# Shaping a minibinder for a Sua5 family protein

Our target is a Sua5 family C-terminal domain-containing protein from Clostridium sp.: QDKQLRPNAPGMKYIHYAPNASLKIIKGDLNKTIEKINEMVQNYIDAEKKVGIIATDETINNYKKGEVVSIGSRKDLNTIAHNLFYVLRTFDEKNVDLILSEAFEEKDMGVAIMNRLKKSAGYDIINLD

Our starting design is a 63-residue minibinder: MTDQERLETLKAGWALVKERTDLSQEIKNKLYPIVLDRHIANPDISREDFVRIVNAEIAKAAQ

The predicted pose of the binder on its target:
Amino acid sequence: QDKQLRPNAPGMKYIHYAPNASLKIIKGDLNKTIEKINEMVQNYIDAEKKVGIIATDETINNYKKGEVVSIGSRKDLNTIAHNLFYVLRTFDEKNVDLILSEAFEEKDMGVAIMNRLKKSAGYDIINLD
Amino acid sequence: MTDQERLETLKAGWALVKERTDLSQEIKNKLYPIVLDRHIANPDISREDFVRIVNAEIAKAAQ
């Protein structure tokens, strides 16, 4: 059985934070991503699953079903990076069965955001190209 | 520390990397995740301390 060796200080234990639920990243054109997430959410709800959605300020109103949380604004990726931990903990508190996430452009700050998000998802990515 | 102060500290760290015109994009792409990971590991870090850590990471990457 694995031992937990992390220090008790809050900031030191979250380098690789993963949510309790499975996280899946939907990557591609934003409109196609929103359409795909809405389809998947309906399918999971039909199967009696509680689904979390990582959206942004710009897209949160495009999702009518599921537990939708904005991670910040696409206009300022610092907000998204800052909110990563909080959003994942929010879905843990909501006891969702799985989380579907929008993706971000892998440029500048987006490289960091996507690197962290991919690790949290165990690299479970649906590419809509 | 307030959430706004944490955000400004992260912005300051990333700005140090972004503003280095002498660094290749390949190096910057390695640094951006490191800066984020350092902030996530200690979100209450002072701005002064965070700038020092980020500058040290830049120096290592630039060799």

Let's look at the site. The target offers two helical stretches, N78 to F85 and M109 to R116, along with the acidic loop residues D76 and D108 and a loop segment from K13 to I15. The binder faces them with its first two helices.

Every structure and binding effect I describe is computed rather than measured. We build each candidate on the best design so far and compare the two, carrying substitutions forward only when predicted binding improves.

## 1. L7A+K18L

We begin in binder helix 1, where L7 rests against the target's N78, T79 and H82, and K18 grazes its D108. Predicted affinity following L7A+K18L turns out lower.

A7 has only a backbone hydrogen bond to N78, L18 lies against D108, and binder K11 loses its salt bridge to target D76. Lost packing and a greasy group beside an acid could both contribute.

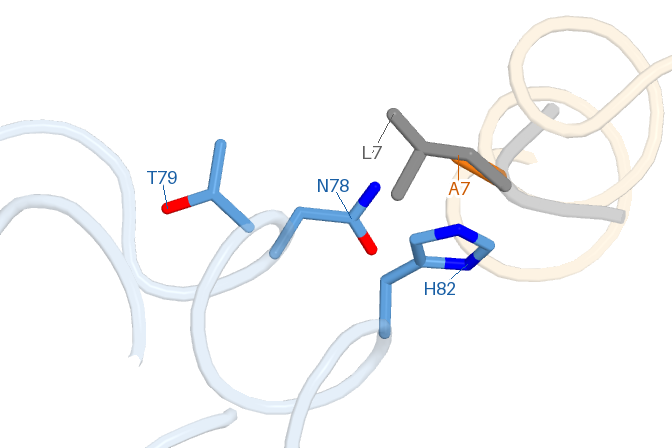
L7A beside target N78, T79 and H82, with the old side chain gray, the new one orange and target residues blue. Dashes in these pictures mark polar contacts in a single prediction; a bond that most other predictions lack is treated as absent in the text.

## 2. A41G

Over in helix 2, A41 touches the target's I15, and glycine removes its methyl group. Bottom line on A41G: predicted binding essentially unaffected.

G41 skims target P10, G11, M12 and I15, so the methyl seems to matter little. We keep the starting design.

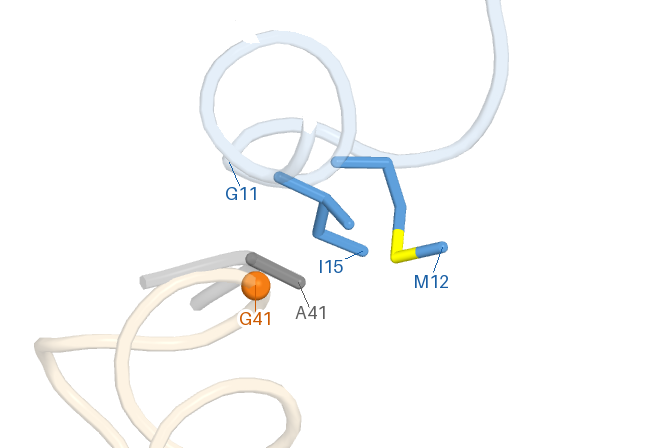
A41G with target G11, M12 and I15.

## 3. K11R+A41E

Binder K11 forms a salt bridge with target D76 and leans on N78, while A41 meets target I15. K11R+A41E improves predicted binding, and we carry both forward.

R11 keeps the same partners, and E41 just reaches target K13. Arginine's broad charged group may suit D76, or glutamate may benefit from the nearby lysine, but we can't assign the credit.

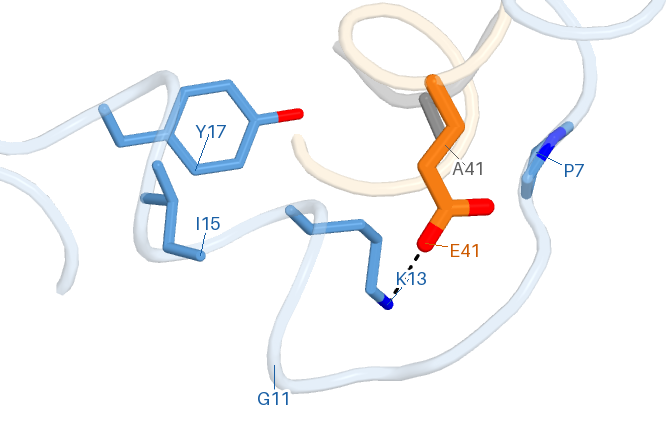
A41E with target P7, G11, K13, I15 and Y17.

## 4. D37Y

In our new best design, D37 on helix 2 makes a salt bridge with the target's R116. Modelled affinity following D37Y turns out lower.

The tyrosine finds no lasting partner. Binder L10 gains contact with target A81, but that apparently doesn't repay the lost charge pair.

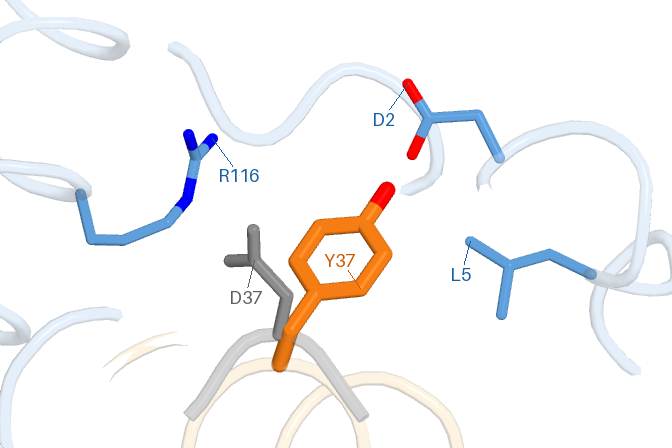
D37Y with target D2, L5 and R116.

## 5. R6H

Back in helix 1, R6 lies against the target's H82. Bottom line on R6H: computed binding about the same.

Histidine touches H82 too, suggesting that this contact doesn't specifically need arginine. With no gain, R6 stays.

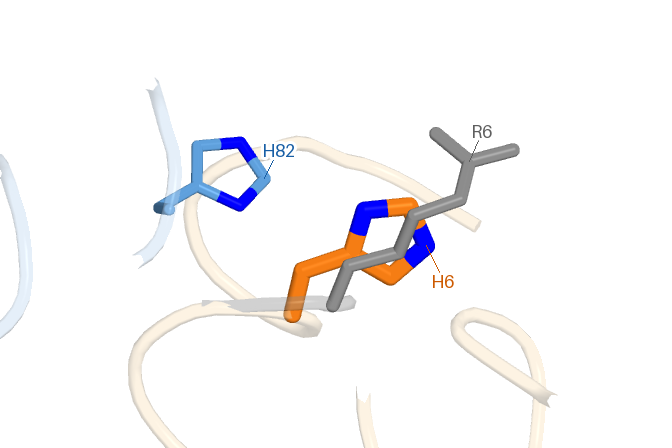
R6H with target H82.

## 6. L7F+Q25M

Now we enlarge L7, which sits against target N78, T79 and H82, and replace helix 2's Q25, which brushes target D108. L7F+Q25M greatly weakens predicted binding.

The binder can no longer be placed reliably, so we have no new contacts to read. The ring may crowd position 7, though I can't rule out the methionine.

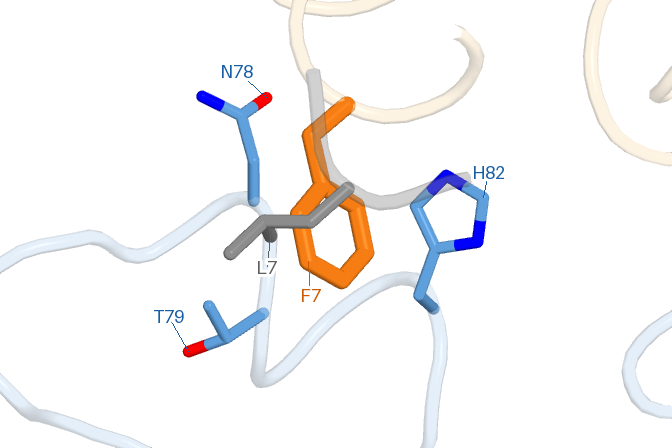
L7F with target N78, T79 and H82.

## 7. L10Y+Y32T

L10, on helix 1, lightly touches target N78, A81 and H82, while Y32, on helix 2, rests on target D108. Predicted affinity following L10Y+Y32T turns out far lower.

The arrangement of the complex becomes uncertain. Added bulk at position 10 and lost aromatic contact at 32 are both plausible causes.

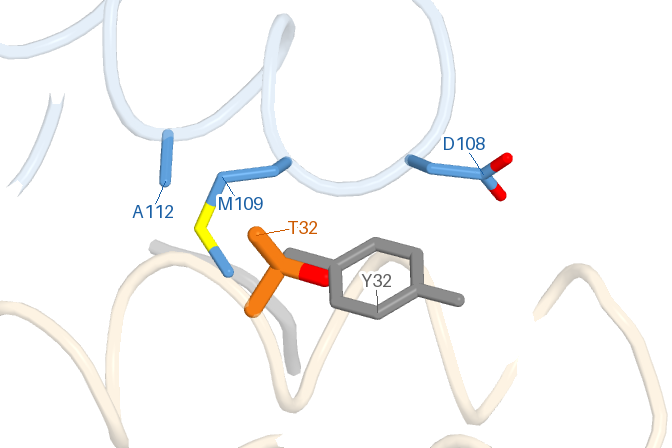
Y32T with target D108, M109 and A112.

## 8. L10R

Here we change L10 alone, putting a positive charge where leucine grazes target N78, A81 and H82. Bottom line on L10R: much poorer predicted binding.

No dependable binding geometry emerges. My reading is that a long, charged side chain has neither room nor an acidic partner here.

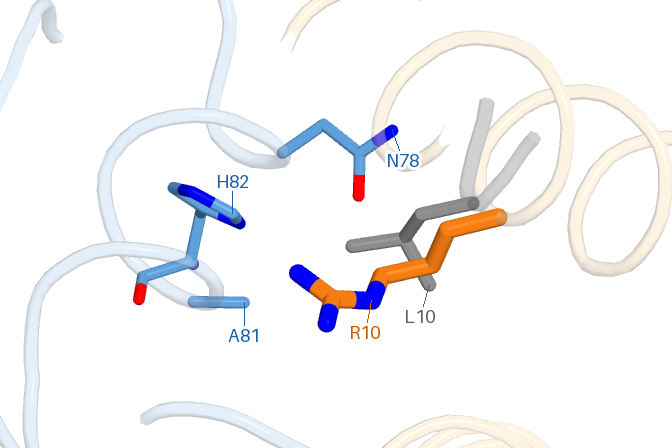
L10R with target N78, A81 and H82.

## 9. L10F

What if that same leucine, beside target N78, A81 and H82, becomes a hydrophobic ring? L10F sharply weakens modelled binding.

Again the placement is unreliable. Since phenylalanine is nonpolar, size or shape looks like the shared problem: a light contact need not mean spare room.

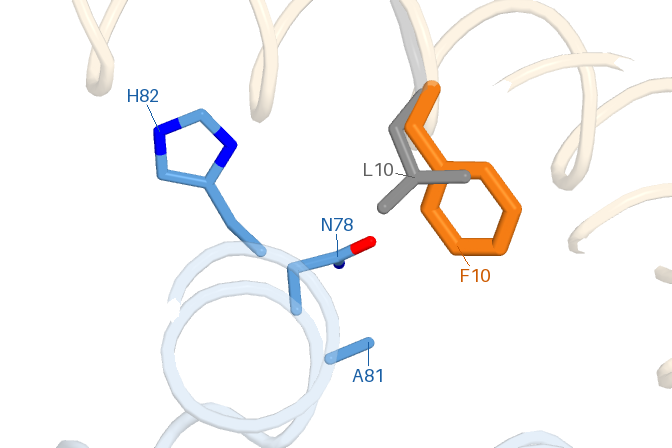
L10F laid onto the earlier design's pose, with target N78, A81 and H82.

## 10. L10Y+I40W

This candidate changes L10, near target N78, A81 and H82, together with helix 2's I40, which currently meets target F85. Computed affinity following L10Y+I40W turns out far lower.

We get no trustworthy complex. Given L10F, the tyrosine could explain this by itself, so we learn little about tryptophan at 40.

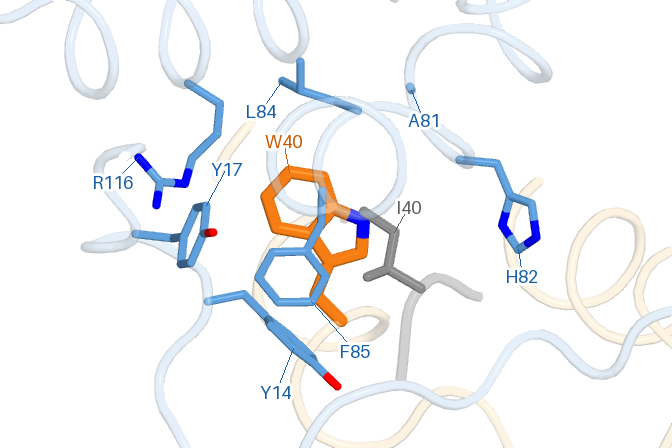
I40W with target residues including Y14, F85 and R116.

## 11. L10Y+L36I

L36, on helix 2, spans target A81 and A112, while L10 skims target N78, A81 and H82. Bottom line on L10Y+L36I: much poorer binding in the prediction.

The binder's position is again in doubt. Every candidate containing L10Y has fared this way, which casts suspicion on the tyrosine and leaves L36I unresolved.

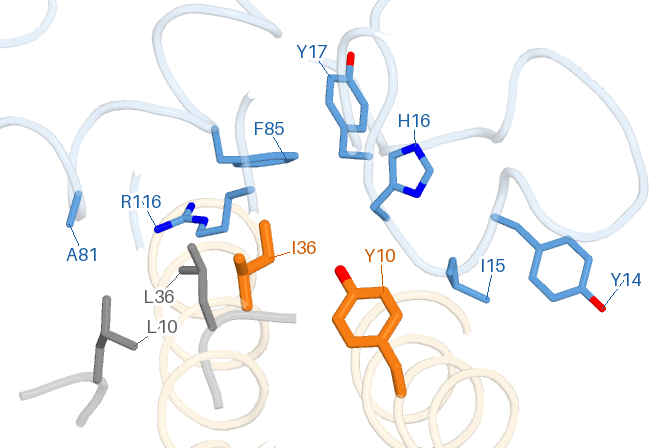
L10Y+L36I with target residues including Y14, A81, F85 and R116.

## 12. P33I

P33 sits within helix 2, against the target's V111, A112 and N115. P33I greatly improves predicted binding and joins the best design so far.

Isoleucine touches the same residues, and hydrogen bonds appear elsewhere, from binder Q25 to target D108 and from binder H39 to target H82. Binder W14 loses contact with A112. Replacing proline restores a backbone amide hydrogen and supplies a branched hydrophobic side chain, which may together seat the helix better.

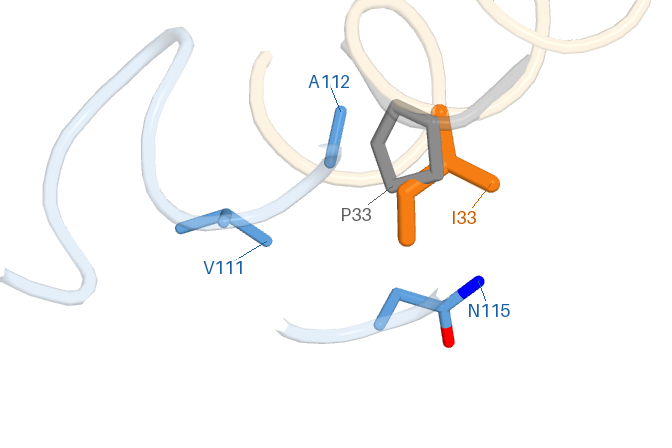
P33I with target V111, A112 and N115.

## 13. K30R

Nearby on helix 2, K30 has no persistent contact with the target. Expected affinity following K30R turns out essentially unchanged.

Arginine finds no partner either, as we might expect for a conservative swap outside the interface. We keep the lysine.

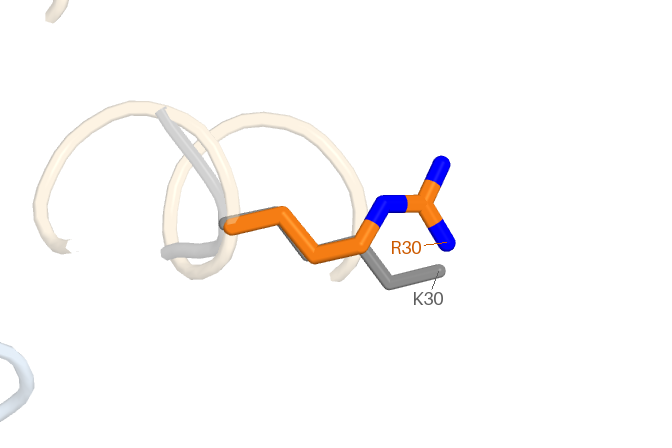
K30R, with no target residue close enough to draw.

## 14. L36K

We return to binder L36, lying across target A81 and A112, and give it a charge. Bottom line on L36K: far poorer modelled binding.

No convincing docking arrangement remains. Alanine side chains offer a charge no compensation, so burying lysine against them is probably costly.

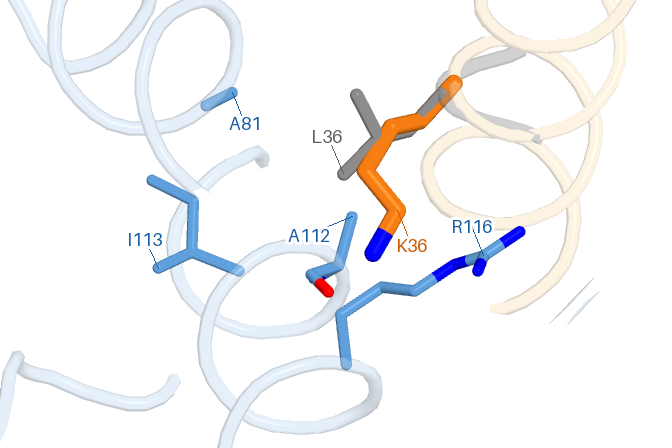
L36K laid onto the earlier design's pose, with target A81, A112, I113 and R116.

## 15. N29Q+I40P

Both substitutions are in helix 2, where N29 touches target V111 and I40 now meets target F85 and R116. N29Q+I40P greatly weakens predicted binding.

Q29 still reaches V111, but P40 loses hold of the target. The hydrogen bonds from binder Q25 and H39 disappear, although L10 gains contact with target A81. I suspect the proline, which can distort a helix, but it isn't tested alone.

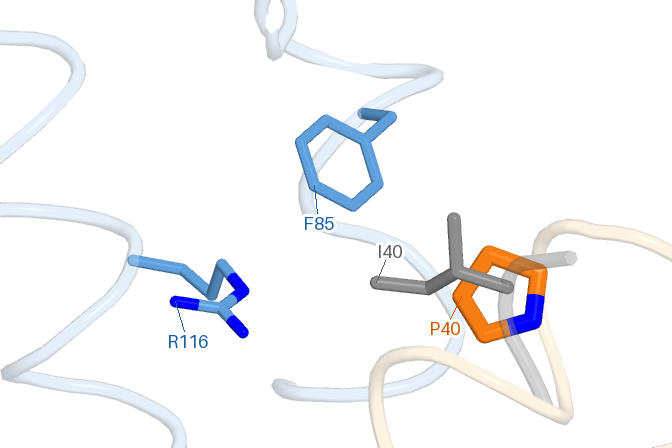
I40P with target F85 and R116.

## 16. R11M+I33A

Binder R11 pairs with target D76 and contacts N78, including through a backbone hydrogen bond. I33 covers target V111, A112 and N115. Predicted affinity following R11M+I33A turns out far lower.

M11 retains only packing against N78, A33 reaches only A112, and binder H39 loses its bond to target H82. Either substitution could be responsible, as one removes a charge pair and the other hydrophobic surface.

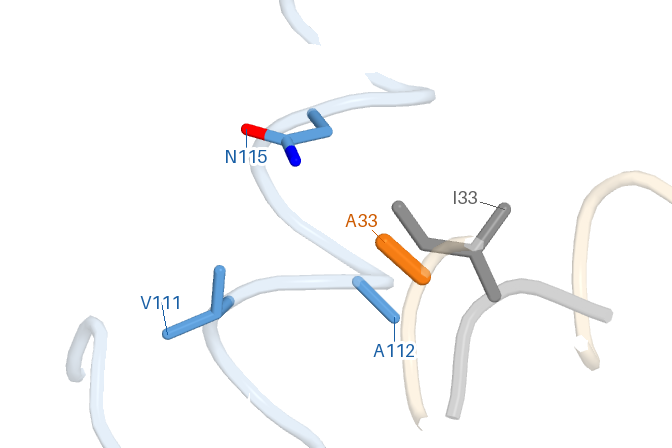
I33A with target V111, A112 and N115.

## 17. Q25E

Binder Q25 hydrogen-bonds to target D108, and we turn its amide into an acid. Bottom line on Q25E: computed binding about the same.

E25 makes no stable contact, perhaps because like charges keep apart. That hydrogen bond seems dispensable, though Q25 stays.

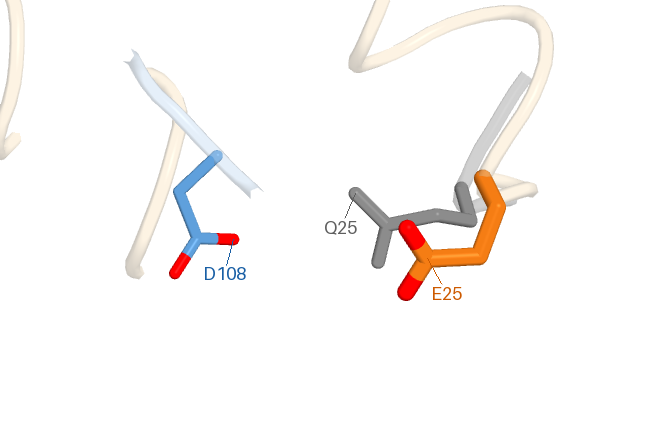
Q25E with target D108.

## 18. R11E+I33M

Here we reverse the charge of R11, partner to target D76 and N78, and put a flexible chain where I33 meets target V111, A112 and N115. R11E+I33M weakens predicted binding.

E11 keeps N78 but loses the salt bridge, while M33 keeps A112 and N115 but loses V111. Binder Q25 and H39 lose their hydrogen bonds, and L36 leaves target A81. The drop is smaller than with R11M+I33A, possibly because methionine fills position 33 better than alanine, but the paired substitutions leave that open.

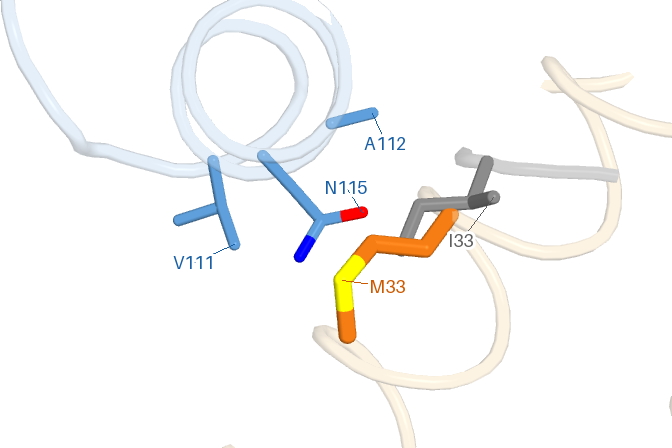
I33M with target V111, A112 and N115.

## 19. W14F

In helix 1, W14 now lies against target N78, A81 and M109. Modelled affinity following W14F turns out higher, and we keep it.

F14 holds A81 and M109 while giving up N78. Binder D3 gains contact with target H82, and L10 with A81 and H82, although Q25 loses its hydrogen bond. The smaller ring may let helix 1 settle closer.

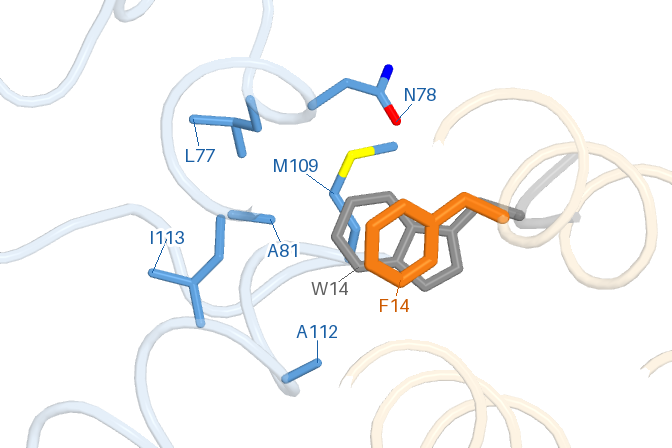
W14F with target residues including N78, A81 and M109.

## What this target wants from a binder

Our best design overall carries K11R+W14F+P33I+A41E: MTDQERLETLRAGFALVKERTDLSQEIKNKLYIIVLDRHIENPDISREDFVRIVNAEIAKAAQ

It is predicted to bind far better than the starting design, and its interface is modelled with confidence.

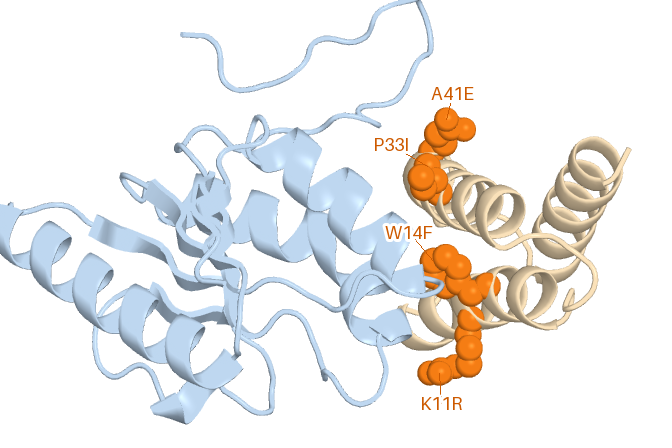
The final complex, with the target pale blue, the binder pale orange and side chains that differ from the start as orange spheres.

So what should you take away? The predictions favor a hydrophobic center with carefully sized side chains. On helix 1, that means L7 against target N78, T79 and H82, L10 against target A81 and H82, and phenylalanine rather than tryptophan at 14, against target A81 and M109. On helix 2, it means L36 across target A81 and A112, and I40 against target F85 and R116. Isoleucine at 33, over target V111, A112 and N115, gives the largest predicted gain.

Around that center, the predictions favor complementary charges: binder R11 with target D76, K18 with target D108, and D37 with target R116. In the final model, binder D3 and H39 also hydrogen-bond to target H82, and binder Y32 to target D108, though no candidate isolates those bonds. Binder positions 6, 25, 30 and 41 tolerate the substitutions tried.

The predictions argue against an aromatic ring or arginine at 10, lysine at 36, and trading the acid at 37 for tyrosine. With less certainty, because the evidence comes from paired substitutions, they also discourage resizing L7, shrinking I33, putting proline at 40 and giving up the positive charge at 11.